# Nanobody design against [acyl-carrier-protein] S-malonyltransferase

The target is [acyl-carrier-protein] S-malonyltransferase from Gammaproteobacteria, possibly one domain of it.

Target sequence: MKKFAMVFPGQGSQSVGMLAELATEYPIIIETFNQASDVLGYDLWKLVQQGPAEELNKTWQTQPALLAASVAIYRVWQENILI

Starting nanobody, numbered sequentially: QVQLVESGGGLVQAGGSLRLSCAASGNLRYSYIVGWYRQTPGSQRELVATIIIYRDGSAGNTNYVDSVKGRFTISGDNAKNTVYLQMSSLKPEDTAVYYCNLRRYDPREGRDYDYWGQGTQVTVSS

In silico complex, binder last:
């Protein structure tokens, strides 16, 4: 197996609508955000998809949004690329 | 655990309009993807349109195949757990059985799961 590293984006990489197209192919993306939403007490997926951008850009929204996005991408990679 | 019932199909003249409904019941507390598919005899089901439904039942991003863009509109009614396909400028090639699909990840089974309705016939005469 090749060695690899997973790198994850920092604050400032978020955008309204991020992952929208990929989520139609991989429902685990939406499920990952649903798990985050259960912990946070609000719909993080809806915030990421609809904004407004000024709300998404607040640090307390940006950090969970990017973490959830990174975990979601990792899960897609883990379930669809690893042997 | 989720049940889907389509309605609104029928016979319509070319150029006409129909509105299909997909009523969902069961455990709908999470975000999910609803799609309309269609199938003619001897062919595979083909995607027509998708819509994302959020946890509060409100509708999000939509997507359409090129052959229906500008003619079909997918929408949701969060009060009724219902997704619609408004079909306008219908053509004979739109004749098919239309199926509603709900798709989400099931964490208990660790995989994607699809729920299908039984379909509704749309027939477009020239």

All structures and binding changes here are computational predictions, unconfirmed by measurement.

## Step 1: Tyr30Arg, Tyr32His, Ile33Val and Ile52Leu

Together, Tyr30Arg, Tyr32His and Ile33Val in CDR1 and Ile52Leu in CDR2 increase predicted affinity. Arg30 keeps the tyrosine's contact with target Asn34 and adds salt bridges to Glu31 and Asp38. His32 grazes target Ile30, which Val33 gives up while retaining Thr24, and Leu52 reaches beyond Trp45 to Gln49. The charge pairing is an attractive explanation, though this step cannot apportion credit. This becomes the working design.

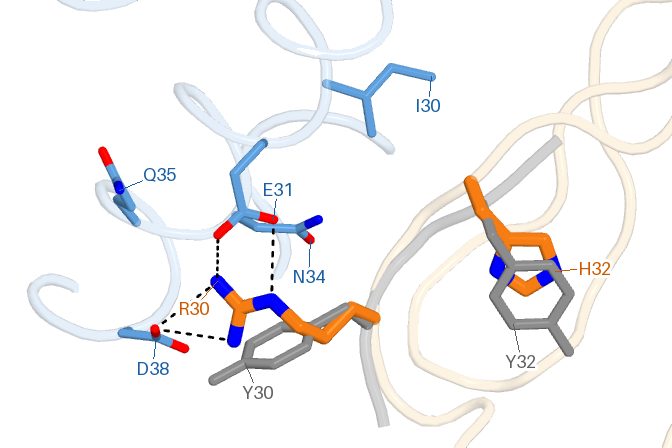
Tyr30Arg and Tyr32His near target Ile30, Glu31, Asn34 and Asp38, with old side chains gray, new ones orange and target residues blue. These views use one predicted model apiece and draw its polar contacts as dashes; the discussion ignores those that don't recur across predictions.

## Step 2: Val34Met

With Val34Met in CDR1, computed binding goes up. Neither side chain touches the target consistently, so the contacts do not explain the gain. Met34 joins the working design.

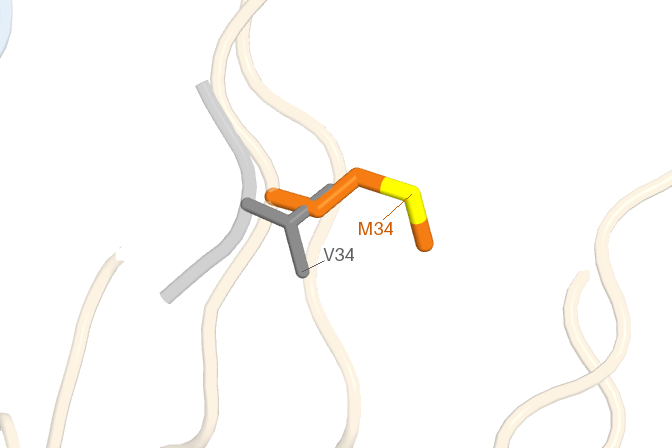
Val34Met, with no target residue close enough to draw.

## Step 3: Thr50Ser, Tyr54Arg, Arg103Met and Tyr105Arg

Combining Thr50Ser and Tyr54Arg in CDR2 with Arg103Met and Tyr105Arg in CDR3 is predicted to be severely damaging, and no reliable complex emerges. Tyr54 had rested against target Trp45, Lys46, Gln49 and Gln50, and Tyr105 against Pro27, Ile28 and Glu31. Exchanging both rings for flexible cations probably undermines both patches. The set is dropped.

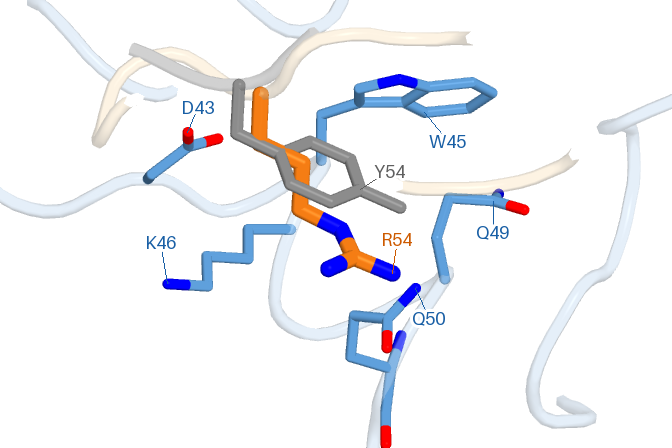
Tyr54Arg laid onto the earlier pose, near target Trp45, Lys46, Gln49 and Gln50.

## Step 4: Arg30Glu, Ser31Leu, Leu52Pro and Ser58Arg

The calculation strongly disfavors Arg30Glu and Ser31Leu in CDR1 with Leu52Pro and Ser58Arg in CDR2, and cannot place the binder with confidence. Glu30 would face acidic target Glu31 and Asp38, Arg58 would face basic Lys46, and proline could distort the backbone beside Trp45. Any of these might be responsible, and none is kept.

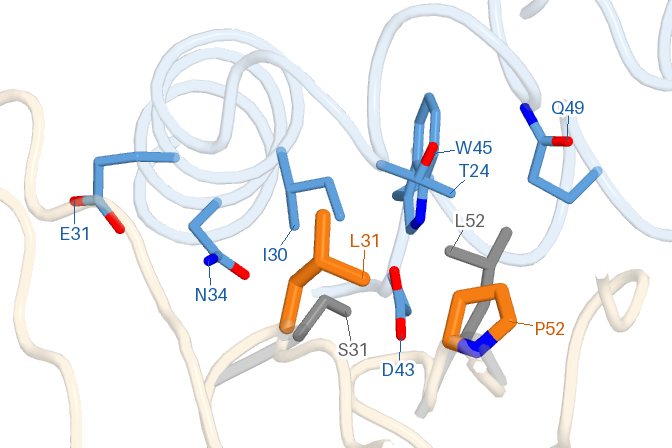
Ser31Leu and Leu52Pro laid onto the earlier pose, near target Asn34, Trp45 and Gln49.

## Step 5: Asp56Gln and Tyr105Leu

Asp56Gln in CDR2 with Tyr105Leu in CDR3 underperforms badly in silico, leaving the binding mode uncertain. Neutral glutamine cannot reproduce the salt bridge to target Lys46, and leucine lacks the flat face that lay against Pro27, Ile28 and Glu31. The two effects cannot be separated, and the pair is discarded.

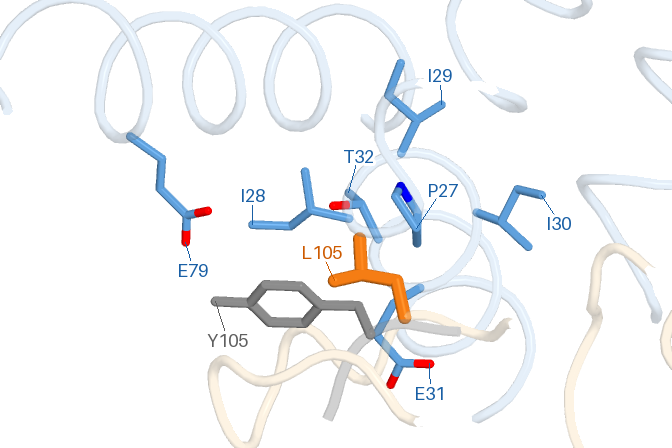
Tyr105Leu laid onto the earlier pose, near target Pro27, Ile28, Glu31 and Glu79.

## Step 6: Ser31Arg, Arg55Gly, Tyr105Trp and Asp112Asn

With Ser31Arg in CDR1, Arg55Gly in CDR2, and Tyr105Trp and Asp112Asn in CDR3, predicted affinity decreases sharply and no dependable pose remains. Arg55 had formed a salt bridge with target Asp38 and hydrogen bonds with Asn34 and loop residue Asp43. Losing that side chain looks costly, although the bulkier Arg31 and Trp105 may also fit poorly. The working design stands.

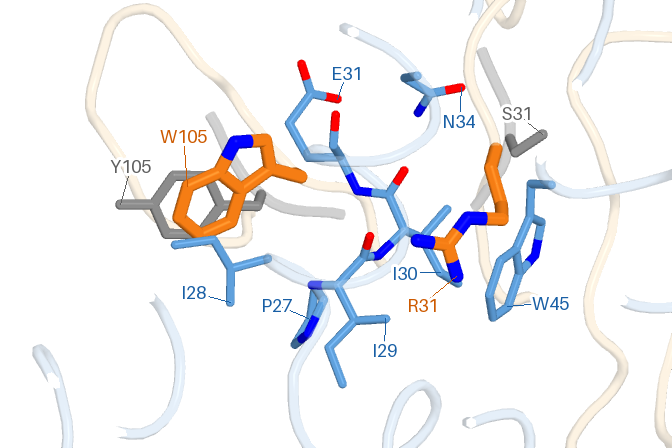
Ser31Arg and Tyr105Trp laid onto the earlier pose, near target Pro27, Ile28, Glu31 and Asn34.

## Step 7: Tyr54Ala and Arg103Ser

Computed binding goes down steeply with Tyr54Ala in CDR2 and Arg103Ser in CDR3. Ala54 retains target Lys46 but loses Trp45, Gln49 and Gln50, while Ser103 only brushes Pro27, where arginine had rested. Binder Ser58 also loses its hydrogen bond to Lys46. The short side chains seem to leave too much surface uncovered, and neither is retained.

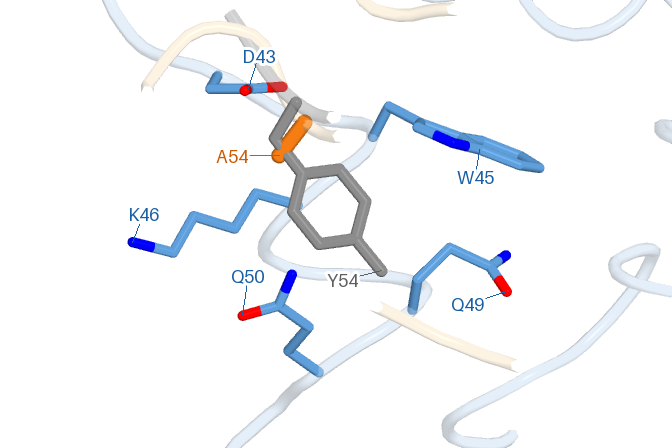
Tyr54Ala near target Trp45, Lys46, Gln49 and Gln50.

## Step 8: Tyr54Phe and Pro107Ala

Tyr54Phe in CDR2 with Pro107Ala in CDR3 is predicted to be advantageous. Phe54 preserves the packing with target Trp45, Lys46, Gln49 and Gln50 while giving up a hydrogen bond to Gln50, suggesting that the ring matters more than the hydroxyl. Ala107 skims Glu31 and Gln35, whereas proline sat against Glu31. These contacts offer no clear reason for the gain. Both replacements enter the working design.

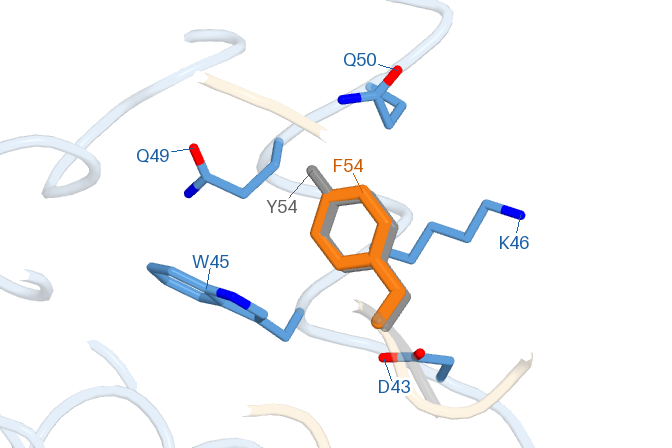
Tyr54Phe near target Trp45, Lys46, Gln49 and Gln50.

## Step 9: Phe54Glu

On its own, Phe54Glu in CDR2 is strongly disfavored by the calculation. Glutamate abandons the ring's whole patch, even the oppositely charged target Lys46, and meets Ile30 instead as neighboring contacts rearrange. This site appears to need a broad nonpolar face, so Phe54 stays.

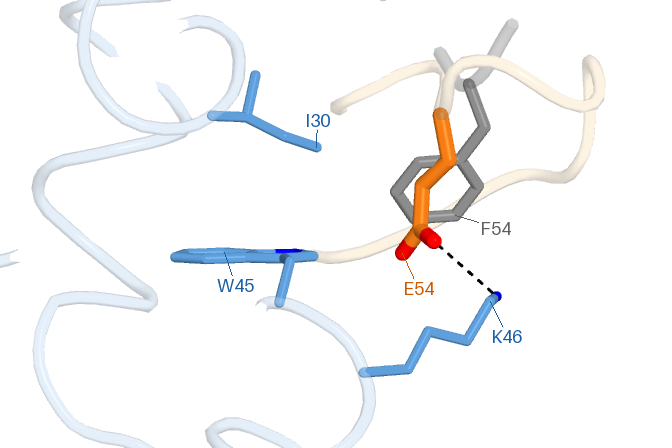
Phe54Glu near target Ile30, Trp45 and Lys46, with the old binder laid onto the new pose.

## Step 10: Leu52Arg, Phe54Gly, Asp56Pro and Gly110Ala

Leu52Arg, Phe54Gly and Asp56Pro in CDR2, plus Gly110Ala in CDR3, are predicted to be very damaging, with no credible docking. The set puts a charge where leucine met target Ala20 and Trp45, deletes the neighboring ring and removes the salt bridge to Lys46. These changes plausibly dismantle the CDR2 contact surface, and all are set aside.

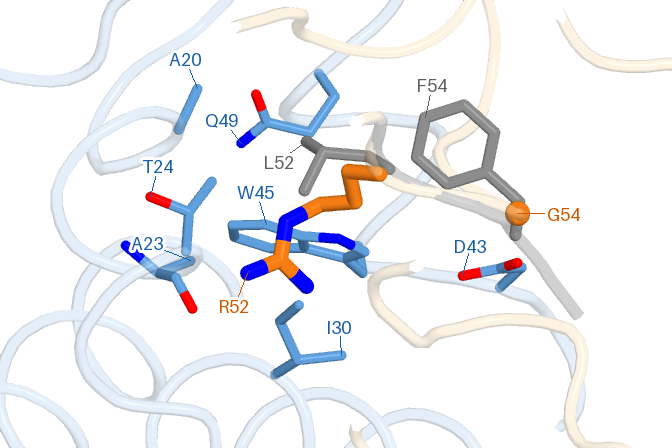
Leu52Arg and Phe54Gly laid onto the earlier pose, near target Ala20, Trp45 and Gln49.

## Step 11: Gly110Ser

Gly110Ser in CDR3 is predicted to be tolerated, with essentially no change. Serine, like glycine, makes only glancing contact with target Glu79, so its hydroxyl apparently adds little. The working design keeps glycine.

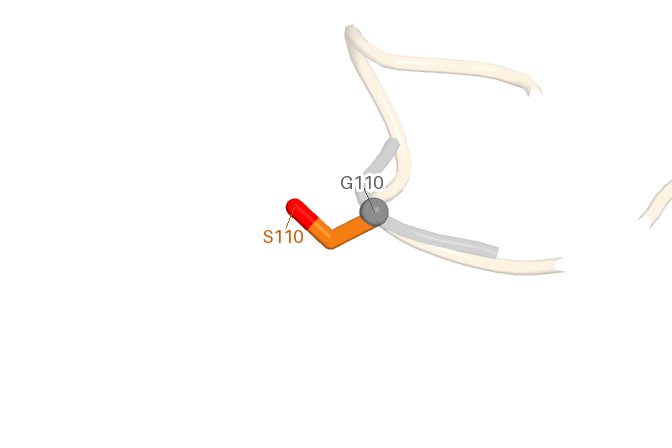
Gly110Ser, with no target residue near enough to draw.

## Step 12: Arg30Leu

Predicted affinity decreases with Arg30Leu in CDR1. Leucine still lies against target Asn34 but cannot form the salt bridges to Glu31 and Asp38. This isolated replacement is the clearest evidence that positive charge helps here, and arginine remains.

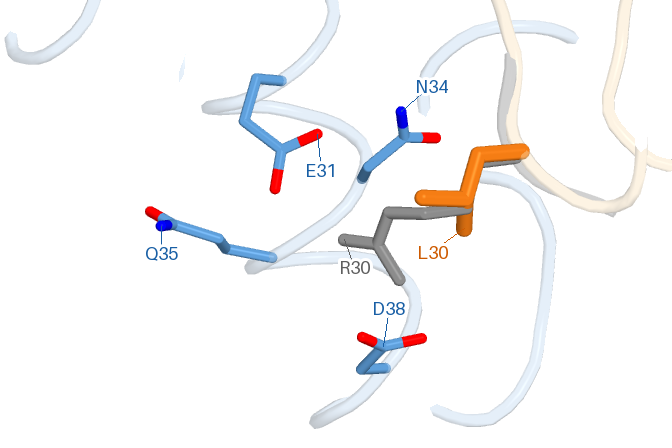
Arg30Leu near target Glu31, Asn34 and Asp38.

## Step 13: Arg30Phe and Ser58Val

Arg30Phe in CDR1 with Ser58Val in CDR2 underperforms by a wide margin in silico. Phe30 forfeits the salt bridges and scarcely reaches target Asn34, while Val58 cannot hydrogen-bond to Lys46. Binder Arg55 also loses its hydrogen bond to the Asn34 side chain. A new salt bridge from binder Arg104 to target Glu31 apparently cannot compensate, and the pair is dropped.

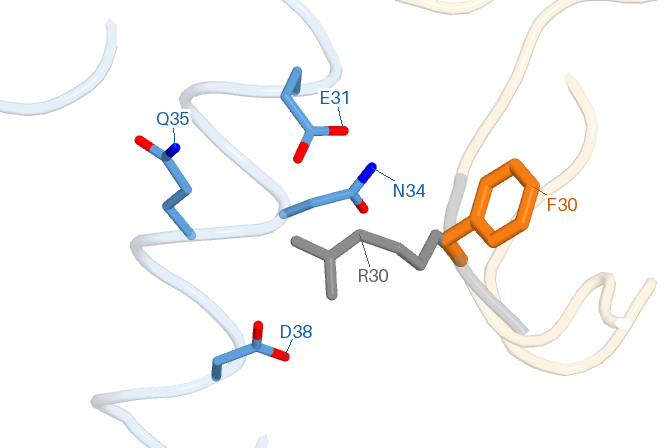
Arg30Phe near target Glu31, Asn34 and Asp38.

## Step 14: Tyr105Phe

Tyr105Phe in CDR3 leaves computed binding about level. The ring still covers target Pro27, Ile28 and Glu31, so the lost contact and hydrogen bond with Glu79 seem dispensable. With nothing gained, tyrosine stays.

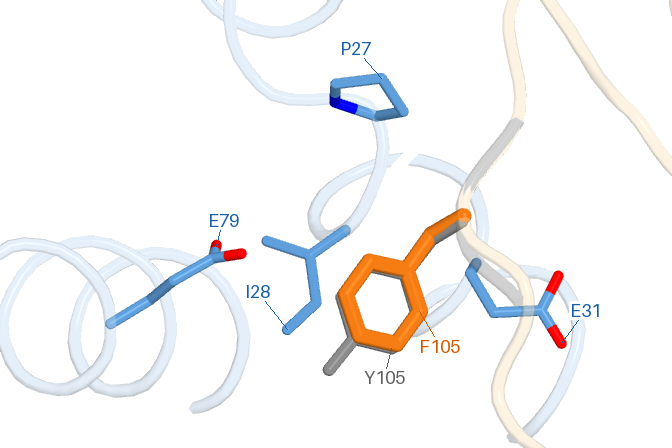
Tyr105Phe near target Pro27, Ile28, Glu31 and Glu79.

## Step 15: Phe54Met and Gly110Leu

The calculation heavily disfavors Phe54Met in CDR2 with Gly110Leu in CDR3. Met54 keeps target Trp45, Lys46 and Gln49 but loses Gln50, and Leu110 makes no lasting contact. Binder Ser58 switches its hydrogen bond from Lys46 to Gln50. Methionine may imitate the ring poorly, or leucine may disturb CDR3; neither is adopted.

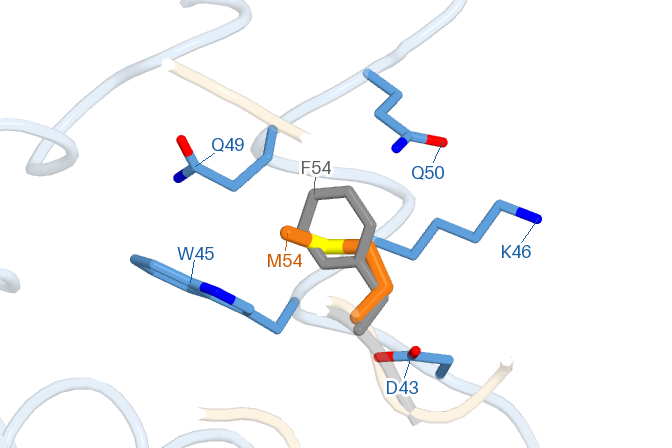
Phe54Met near target Trp45, Lys46, Gln49 and Gln50.

## Step 16: Ser58Arg and Gly110Tyr

With Ser58Arg in CDR2 and Gly110Tyr in CDR3, computed binding goes far down and the pose is unresolved. Arginine would bring like charge toward serine's former partner, target Lys46, while tyrosine adds bulk near Glu79. Either could be at fault, and both are discarded.

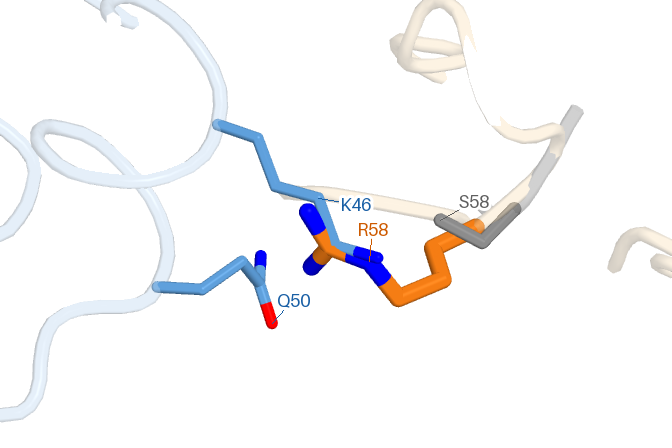
Ser58Arg laid onto the earlier pose, near target Lys46 and Gln50.

## The final design

The best design is the one from step 8, carrying Tyr30Arg, Tyr32His, Ile33Val, Val34Met, Ile52Leu, Tyr54Phe and Pro107Ala. It far outperforms the starting nanobody in silico, with a confidently modelled interface.

Final sequence: QVQLVESGGGLVQAGGSLRLSCAASGNLRRSHVMGWYRQTPGSQRELVATILIFRDGSAGNTNYVDSVKGRFTISGDNAKNTVYLQMSSLKPEDTAVYYCNLRRYDAREGRDYDYWGQGTQVTVSS

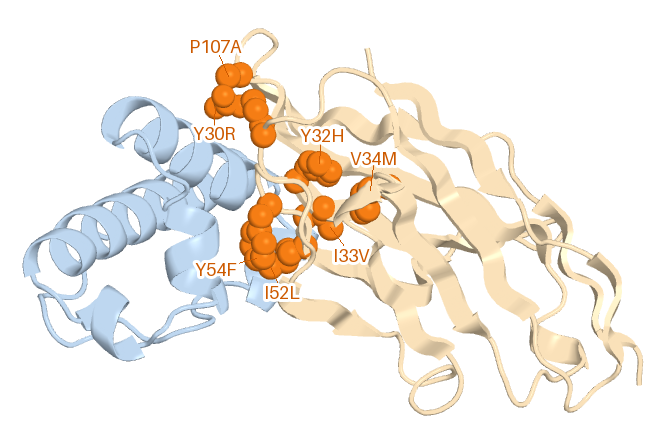
The final complex, with the target pale blue, the binder pale orange and side chains that differ from the start as orange spheres.

## What this target wants from a binder

The predictions favor aromatic rings on two largely helical patches: binder Phe54, flanked by Leu52, over target Trp45, Lys46, Gln49 and Gln50, and tyrosine or phenylalanine at binder position 105 over target Pro27, Ile28 and Glu31. Neither ring seems to need a hydroxyl.

Around them, the favored design matches charges. Binder Arg30 pairs with target Glu31 and Asp38, Arg55 engages Asp38, Asn34 and Asp43, and binder Asp56 and Ser58 hold target Lys46. Among these, only position 30 is tested alone. Binder Met34 is also favored, for reasons the contacts do not reveal.

The calculations argue against glutamate at binder position 54 and against removing the positive charge at 30. More tentatively, since the evidence comes from combined replacements, they disfavor other nonaromatic residues at 54 or 105, arginine or valine at 58, and anything bulky at 110.